# Substitutions in a minibinder against a HugZ family protein

The binder covered a surface of the HugZ family protein where a short helix and the loop following it lie beside a second loop and neighbouring strands. Hydrophobic side chains there are interspersed with serines, threonines and acidic residues.

Target sequence: MTTPTIDPDICRKFLHGFASLLLASTDDAGAPEISYSPFILSHEAFFILVSELSGHTANLRHQQQASVMFIENESDASNIYTRRRLIIQCGAREHSRTHTRWASLLPLFRERFGETISVIETLADFVLMELQPVNGRWITGFGQAFSFDQLDFVNAHHIGPNQIKRQRKP

Starting binder, 75 residues: MTDAELDRILDRFFRQLDGFFDRVRSDPSMSPAAQGADVSRGIRAAGAFLVHFRPPGQFRLLRRVEAYVERAAAR

In silico complex, binder last:
Amino acid sequence: MTTPTIDPDICRKFLHGFASLLLASTDDAGAPEISYSPFILSHEAFFILVSELSGHTANLRHQQQASVMFIENESDASNIYTRRRLIIQCGAREHSRTHTRWASLLPLFRERFGETISVIETLADFVLMELQPVNGRWITGFGQAFSFDQLDFVNAHHIGPNQIKRQRKP
Amino acid sequence: MTDAELDRILDRFFRQLDGFFDRVRSDPSMSPAAQGADVSRGIRAAGAFLVHFRPPGQFRLLRRVEAYVERAAAR
Repeated sequence: MTTPTIDPDICRKFLHGFASLLLASTDDAGAPEISYSPFILSHEAFFILVSELSGHTANLRHQQQASVMFIENESDASNIYTRRRLIIQCGAREHSRTHTRWASLLPLFRERFGETISVIETLADFVLMELQPVNGRWITGFGQAFSFDQLDFVNAHHIGPNQIKRQRKP
Repeated sequence: MTDAELDRILDRFFRQLDGFFDRVRSDPSMSPAAQGADVSRGIRAAGAFLVHFRPPGQFRLLRRVEAYVERAAAR
């Protein structure tokens, strides 16, 4: 029996089919918060626009980490217990409006999301938040999980019983 | 977030939006009708965007944004 392998193109196509990410963050007391945001993928990282109106902004500033998820719609799932999904642990870093990343990425946000971005540009408290992947899992079924640490997915590998034992070593 | 903190943030956003719409109303390359249509569209877009951040079960943000949209449209 051959070890299952990932087709990087399928995983990339799945990721690129999303315009928003689900975001899990924690406040200073450790309480969880779930939210979402439109995003741009650039420089091997996710970028989102955040403001003080959003509770996740404080969480990202203070904890400098988050988990993100991309999950297929329930209506597209062949089995609701095995919905295809990407789950990615990220570091978080804020970039001010004077940073070159603001100038370079804002046109990409405008191209992707249109005139809503003009409202955000007008609201000076909005800033850019970088979510840098540390590691992730691609899950496609029972026993069909792959770990990766880069968004090109070229070196992704199956998580099996033997892989689990090696990952759990102290 | 307290009501006072929310009001401070929204007051700042409304001032920024008013400044932007005033610039559109002053654009000499547009007719007054085109300026008005553009401002009306922008006010609706800003209102829809801001209510996205409404905390569950809180109506203060909604009431503040609705009052702004009505006031801005009347100008």

All structures and outcomes described here were computed, and none has been tested experimentally.

In the starting model, the binder's first helix lay against target Glu52, Leu53 and the stretch from Thr122 to Phe126. Its second helix ran along the target helix around Val119 and reached Tyr36 and Ser54. Each mutant was made from, and compared with, the current lead, meaning the best design up to that point.

## Arg12→His and Gln16→Met

Together, Arg12→His and Gln16→Met were predicted to weaken binding severely. Binder Arg12 had formed salt bridges with target Glu52 and Asp125, while Gln16 had hydrogen-bonded to the backbone of target Ala124. The mutant could not be placed reliably. Histidine is shorter and mostly uncharged, and methionine lacks the amide, so either loss might have been responsible.

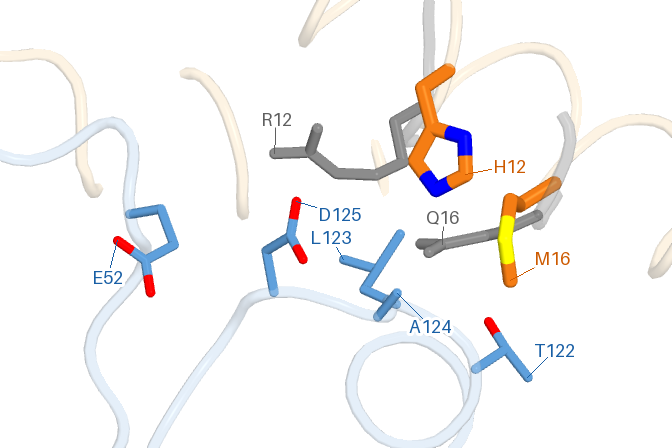
Arg12→His and Gln16→Met near target Glu52, Ala124 and Asp125, with old side chains in gray, new ones in orange and target residues in blue. Here and below, any dashes link polar atoms that lie close in one sampled model; only those that persist from model to model count as bonds in the text.

## Phe13→Lys

With Phe13→Lys, computed binding fell sharply. The binder's ring had rested against target Leu53, Leu123, Asp125 and Phe126, and the mutant had no dependable docking arrangement. In this background, a flexible, charged side chain apparently could not replace that packing.

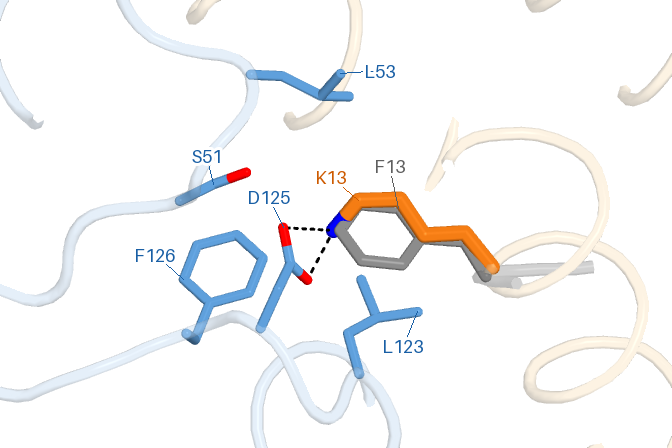
Phe13→Lys among target Leu53, Leu123, Asp125 and Phe126.

## Leu17→Gly

Leu17→Gly made the design much less likely to bind, by the model. Binder Leu17 had covered target Thr122 and Leu123, and without it the complex was poorly defined. Glycine both removes the side chain and tends to destabilize a helix, and either effect could have contributed.

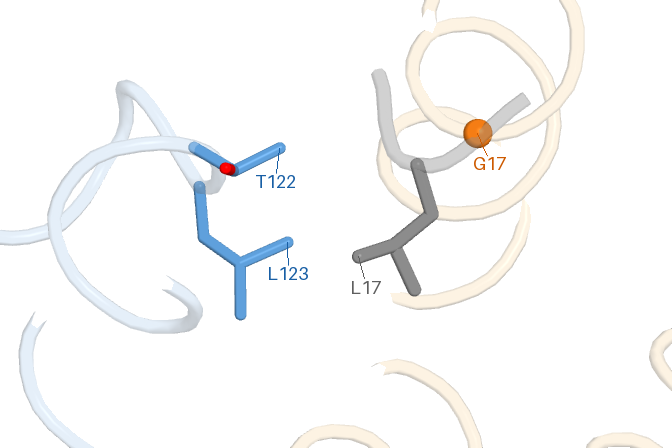
Leu17→Gly, overlaid on the earlier design's pose, beside target Thr122 and Leu123.

## Phe53→Glu

The model predicted a large loss of binding for Phe53→Glu. Binder Phe53, at the end of the second helix, had contacted target Leu53, Ser54 and Phe126. No trustworthy pose emerged, but a carboxylate would probably be costly to bury among those largely nonpolar neighbours.

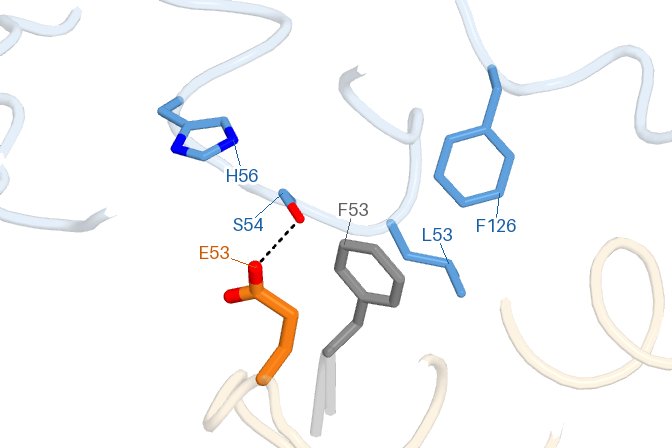
Phe53→Glu next to target Leu53, Ser54, His56 and Phe126.

## Phe49→Val

Phe49→Val was predicted to strengthen binding, and this mutant became the current lead. The phenylalanine had touched target Thr116, Val119, Ile120, Leu123 and Phe126, whereas valine reached only Ile120 and Phe126.

The gains lay further along the binder. His52 hydrogen-bonded to the backbone of target Tyr36, Phe53 formed a main-chain hydrogen bond with target Ser54, and Pro55 met target Leu53. The smaller side chain probably let this end of the helix settle more closely.

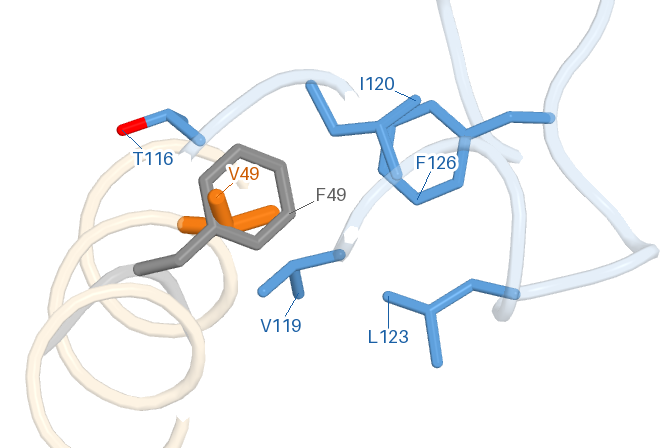
Phe49→Val facing target Thr116, Val119, Ile120, Leu123 and Phe126.

## Arg12→Lys and Val49→Phe

Computed binding went down when Arg12→Lys was paired with Val49→Phe. Binder Arg12 by now only grazed target Glu52 and Asp125, and lysine merely brushed Asp125. The restored ring reached target Thr116 and Leu123 again, but the contacts just gained by binder His52, Phe53 and Pro55 disappeared. That reversal pointed to bulk at position 49, although the lysine may have contributed.

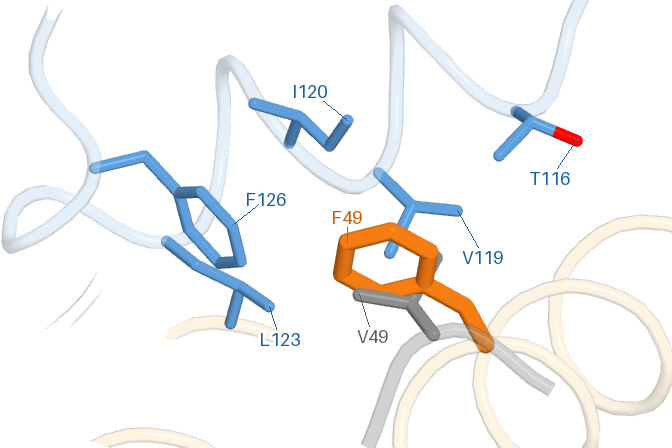
Val49→Phe against target Thr116, Ile120, Leu123 and Phe126.

## Phe13→Glu and Phe53→Val

The mutant carrying Phe13→Glu and Phe53→Val was far less likely to bind, by the model. Both binder rings had leaned on target Leu53, and no convincing complex was found without them. Glutamate at position 13 would also have faced target Asp125, so repulsion may have compounded the lost packing.

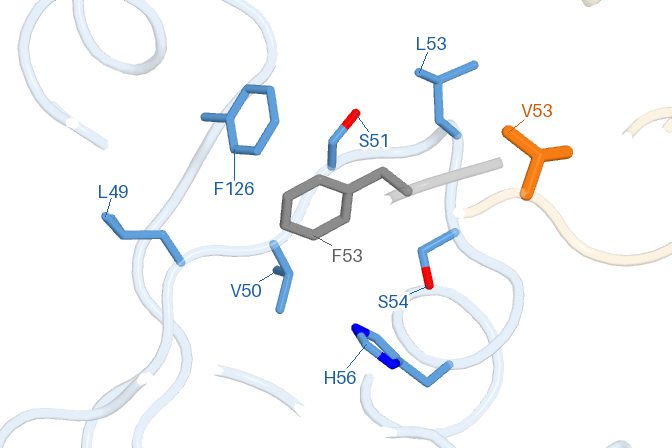
Phe53→Val, superposed on the earlier design's pose, near target Leu53, Ser54 and Phe126.

## Phe13→Ile and Phe20→His

Phe13→Ile with Phe20→His lowered computed binding. Isoleucine kept the contacts with target Leu123 and Asp125 but missed Leu53, while histidine lay on target Thr122 as phenylalanine had. Binder Phe53 and Leu61 also lost hold of target Leu53. Uncovering that leucine may have outweighed the new contacts, which included binder Gln16 with target Leu123 and binder Phe53 with target Val50.

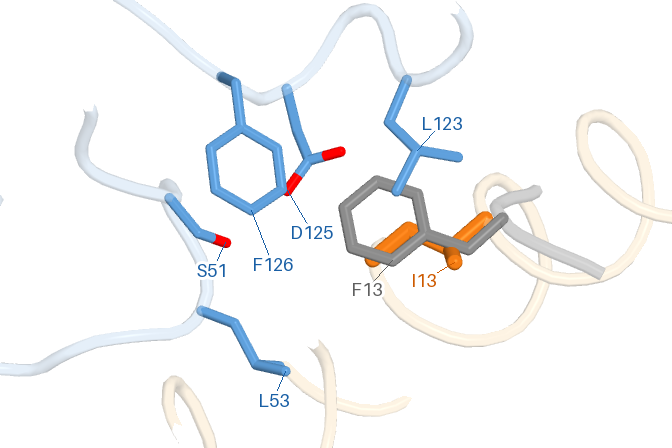
Phe13→Ile beside target Leu53, Leu123 and Asp125.

## Leu17→Gly in the Val49 background

Made in the current lead, Leu17→Gly was again predicted to weaken binding greatly. The leucine had sat against target Leu123, and the mutant's position on the target was uncertain. Val49 evidently did not make up for the missing side chain or a more flexible first helix.

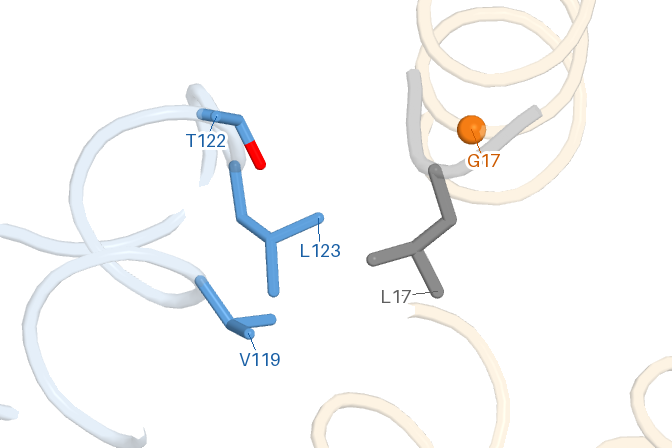
Leu17→Gly opposite target Val119, Thr122 and Leu123.

## Glu70→Arg

Glu70→Arg left computed binding essentially unchanged and was not retained. This position lay in the binder's third helix, where neither side chain made a persistent contact with the target, which presumably explained why a charge reversal mattered so little.

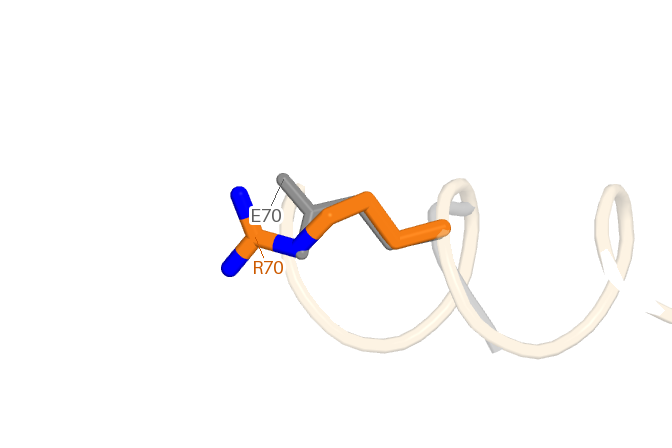
Glu70→Arg, with no target residue near enough to be drawn.

## Phe13→Lys and Phe53→Ser

Computed binding went up with Phe13→Lys and Phe53→Ser, and both were carried forward. Like the ring before it, binder Lys13 lay against target Leu53 and Leu123, but it added a salt bridge to Asp125 and a hydrogen bond to Ser51. Binder Ser53 gave up target Phe126, while still touching Leu53 and extending its backbone hydrogen bonding with Ser54.

Lys13 had fared very badly alone in the starting design, so its value seemed to depend on its neighbours. Val49, Ser53 or both may have made room for it to reach the aspartate.

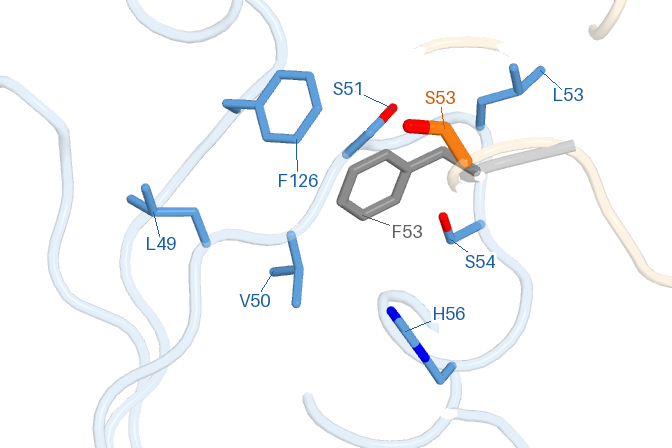
Phe53→Ser alongside target Ser51, Leu53, Ser54 and Phe126.

## Asp38→Arg

Asp38→Arg was predicted to strengthen binding considerably and joined the current lead. The aspartate, in the binder's second helix, had made no lasting target contact, whereas arginine lay along target Glu115 and formed a salt bridge with it. Other contacts shifted, and binder Lys13 lost its hydrogen bond to target Ser51. The likeliest source of the gain was a long, positive side chain replacing a negative one near the glutamate.

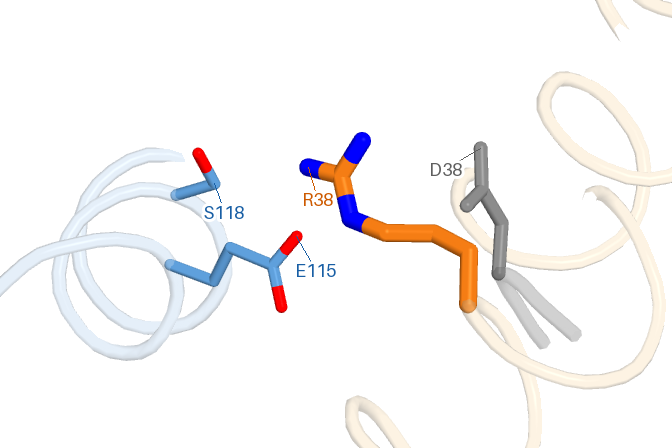
Asp38→Arg near target Glu115 and Ser118.

## Gln16→Phe and Arg38→Glu

Combining Gln16→Phe with Arg38→Glu sent computed binding steeply down. Binder Phe16 touched target Thr122 and Ala124 but could not reproduce the glutamine's hydrogen bond to the Ala124 backbone. At position 38, the salt bridge gave way to a negative charge close to target Glu115. Both changes looked unfavourable, and their shares could not be separated.

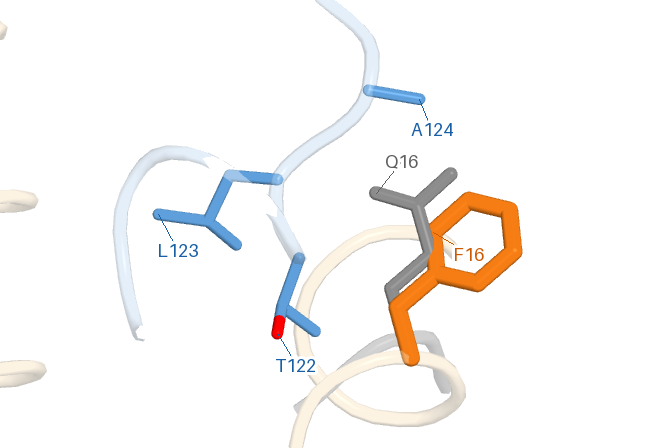
Gln16→Phe against target Thr122, Leu123 and Ala124.

## Gly42→Leu and Arg54→Leu

Gly42→Leu and Arg54→Leu made the design more likely to bind, by the model, and both were kept. Binder Gly42 had scarcely reached target Val119, whereas leucine rested on Glu115. In the binder's loop, Arg54 had had no consistent partner, and Leu54 only skimmed target Leu53.

Binder Phe20 and Ala46 also gained contact with target Val119. Better filling around the target helix and leucine's greater helix propensity were plausible reasons, although neither substitution was tested alone.

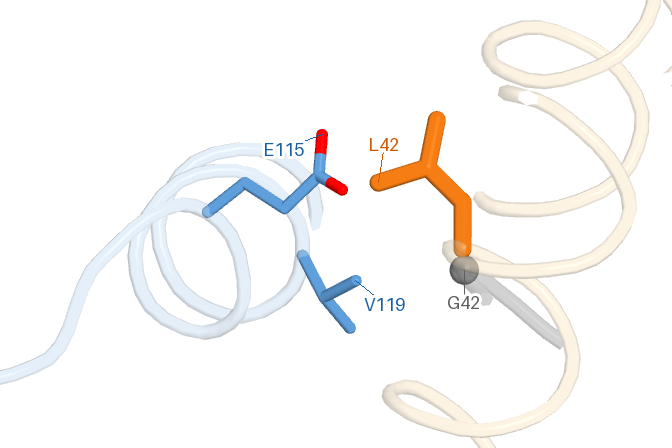
Gly42→Leu beside target Glu115 and Val119.

## Leu42→Glu and His52→Val

For Leu42→Glu with His52→Val, the prediction was much weaker binding. Binder Glu42 still lay against target Glu115, now bringing like charges together. Val52 lost the histidine's packing and hydrogen bond with target Tyr36 and only brushed Ser54. The main-chain bond between binder Ser53 and target Ser54 also went, suggesting that the second helix was less well seated.

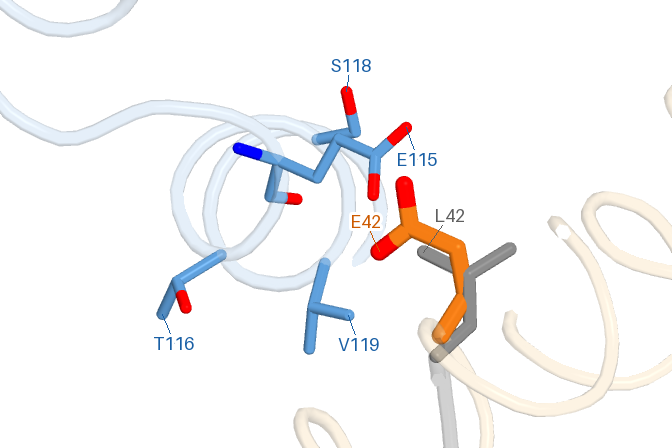
Leu42→Glu near target Glu115, Thr116, Ser118 and Val119.

## Phe20→Met

Phe20→Met made no appreciable difference to predicted binding, so the current lead kept its phenylalanine. The ring had covered target Ser118, Val119 and Thr122, and methionine retained Val119 and Thr122. A flexible hydrophobic side chain seemed to serve about as well.

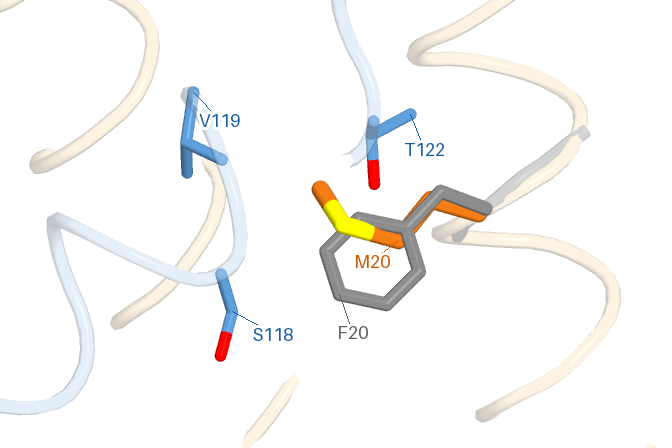
Phe20→Met facing target Ser118, Val119 and Thr122.

## The final design and what the target wants

The best design carried Phe13→Lys, Asp38→Arg, Gly42→Leu, Phe49→Val, Phe53→Ser and Arg54→Leu. Its interface was modelled with confidence, and its predicted binding was far stronger than that of the starting design.

Final sequence: MTDAELDRILDRKFRQLDGFFDRVRSDPSMSPAAQGARVSRLIRAAGAVLVHSLPPGQFRLLRRVEAYVERAAAR

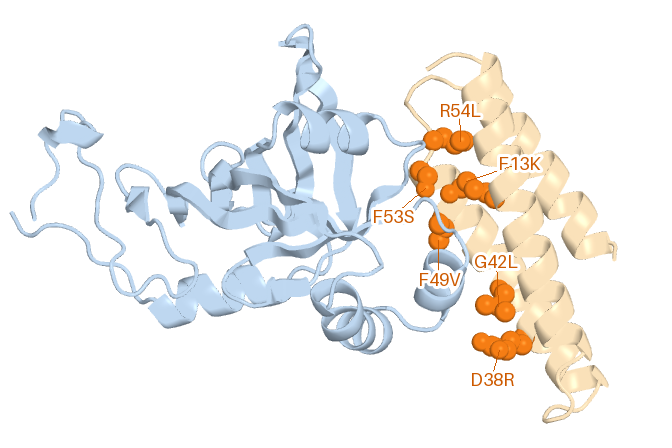
The final complex, with the target in pale blue, the binder in pale orange and the side chains that differ from the start as orange spheres.

The predictions favor a hydrophobic centre of well-fitted side chains: binder Leu17 on target Leu123, phenylalanine or methionine at position 20 over target Val119 and Thr122, and a compact valine at 49 against target Ile120 and Phe126. Around it they favor positive charges, with binder Arg38 and Arg41 pairing with target Glu115, and Leu42 packed alongside. Binder Lys13 suited target Asp125, but succeeded only in the company of Val49 and Ser53.

They also favor keeping the hydrogen bonds to the target backbone, from binder Gln16 to Ala124, His52 to Tyr36 and the main chain of residue 53 to Ser54, although Gln16 and His52 were only ever replaced in double mutants. The features to avoid, by these predictions, are glycine at binder position 17, a bulky ring at 49, and acidic side chains at 53 or facing the target's own acids from 13, 38 and 42.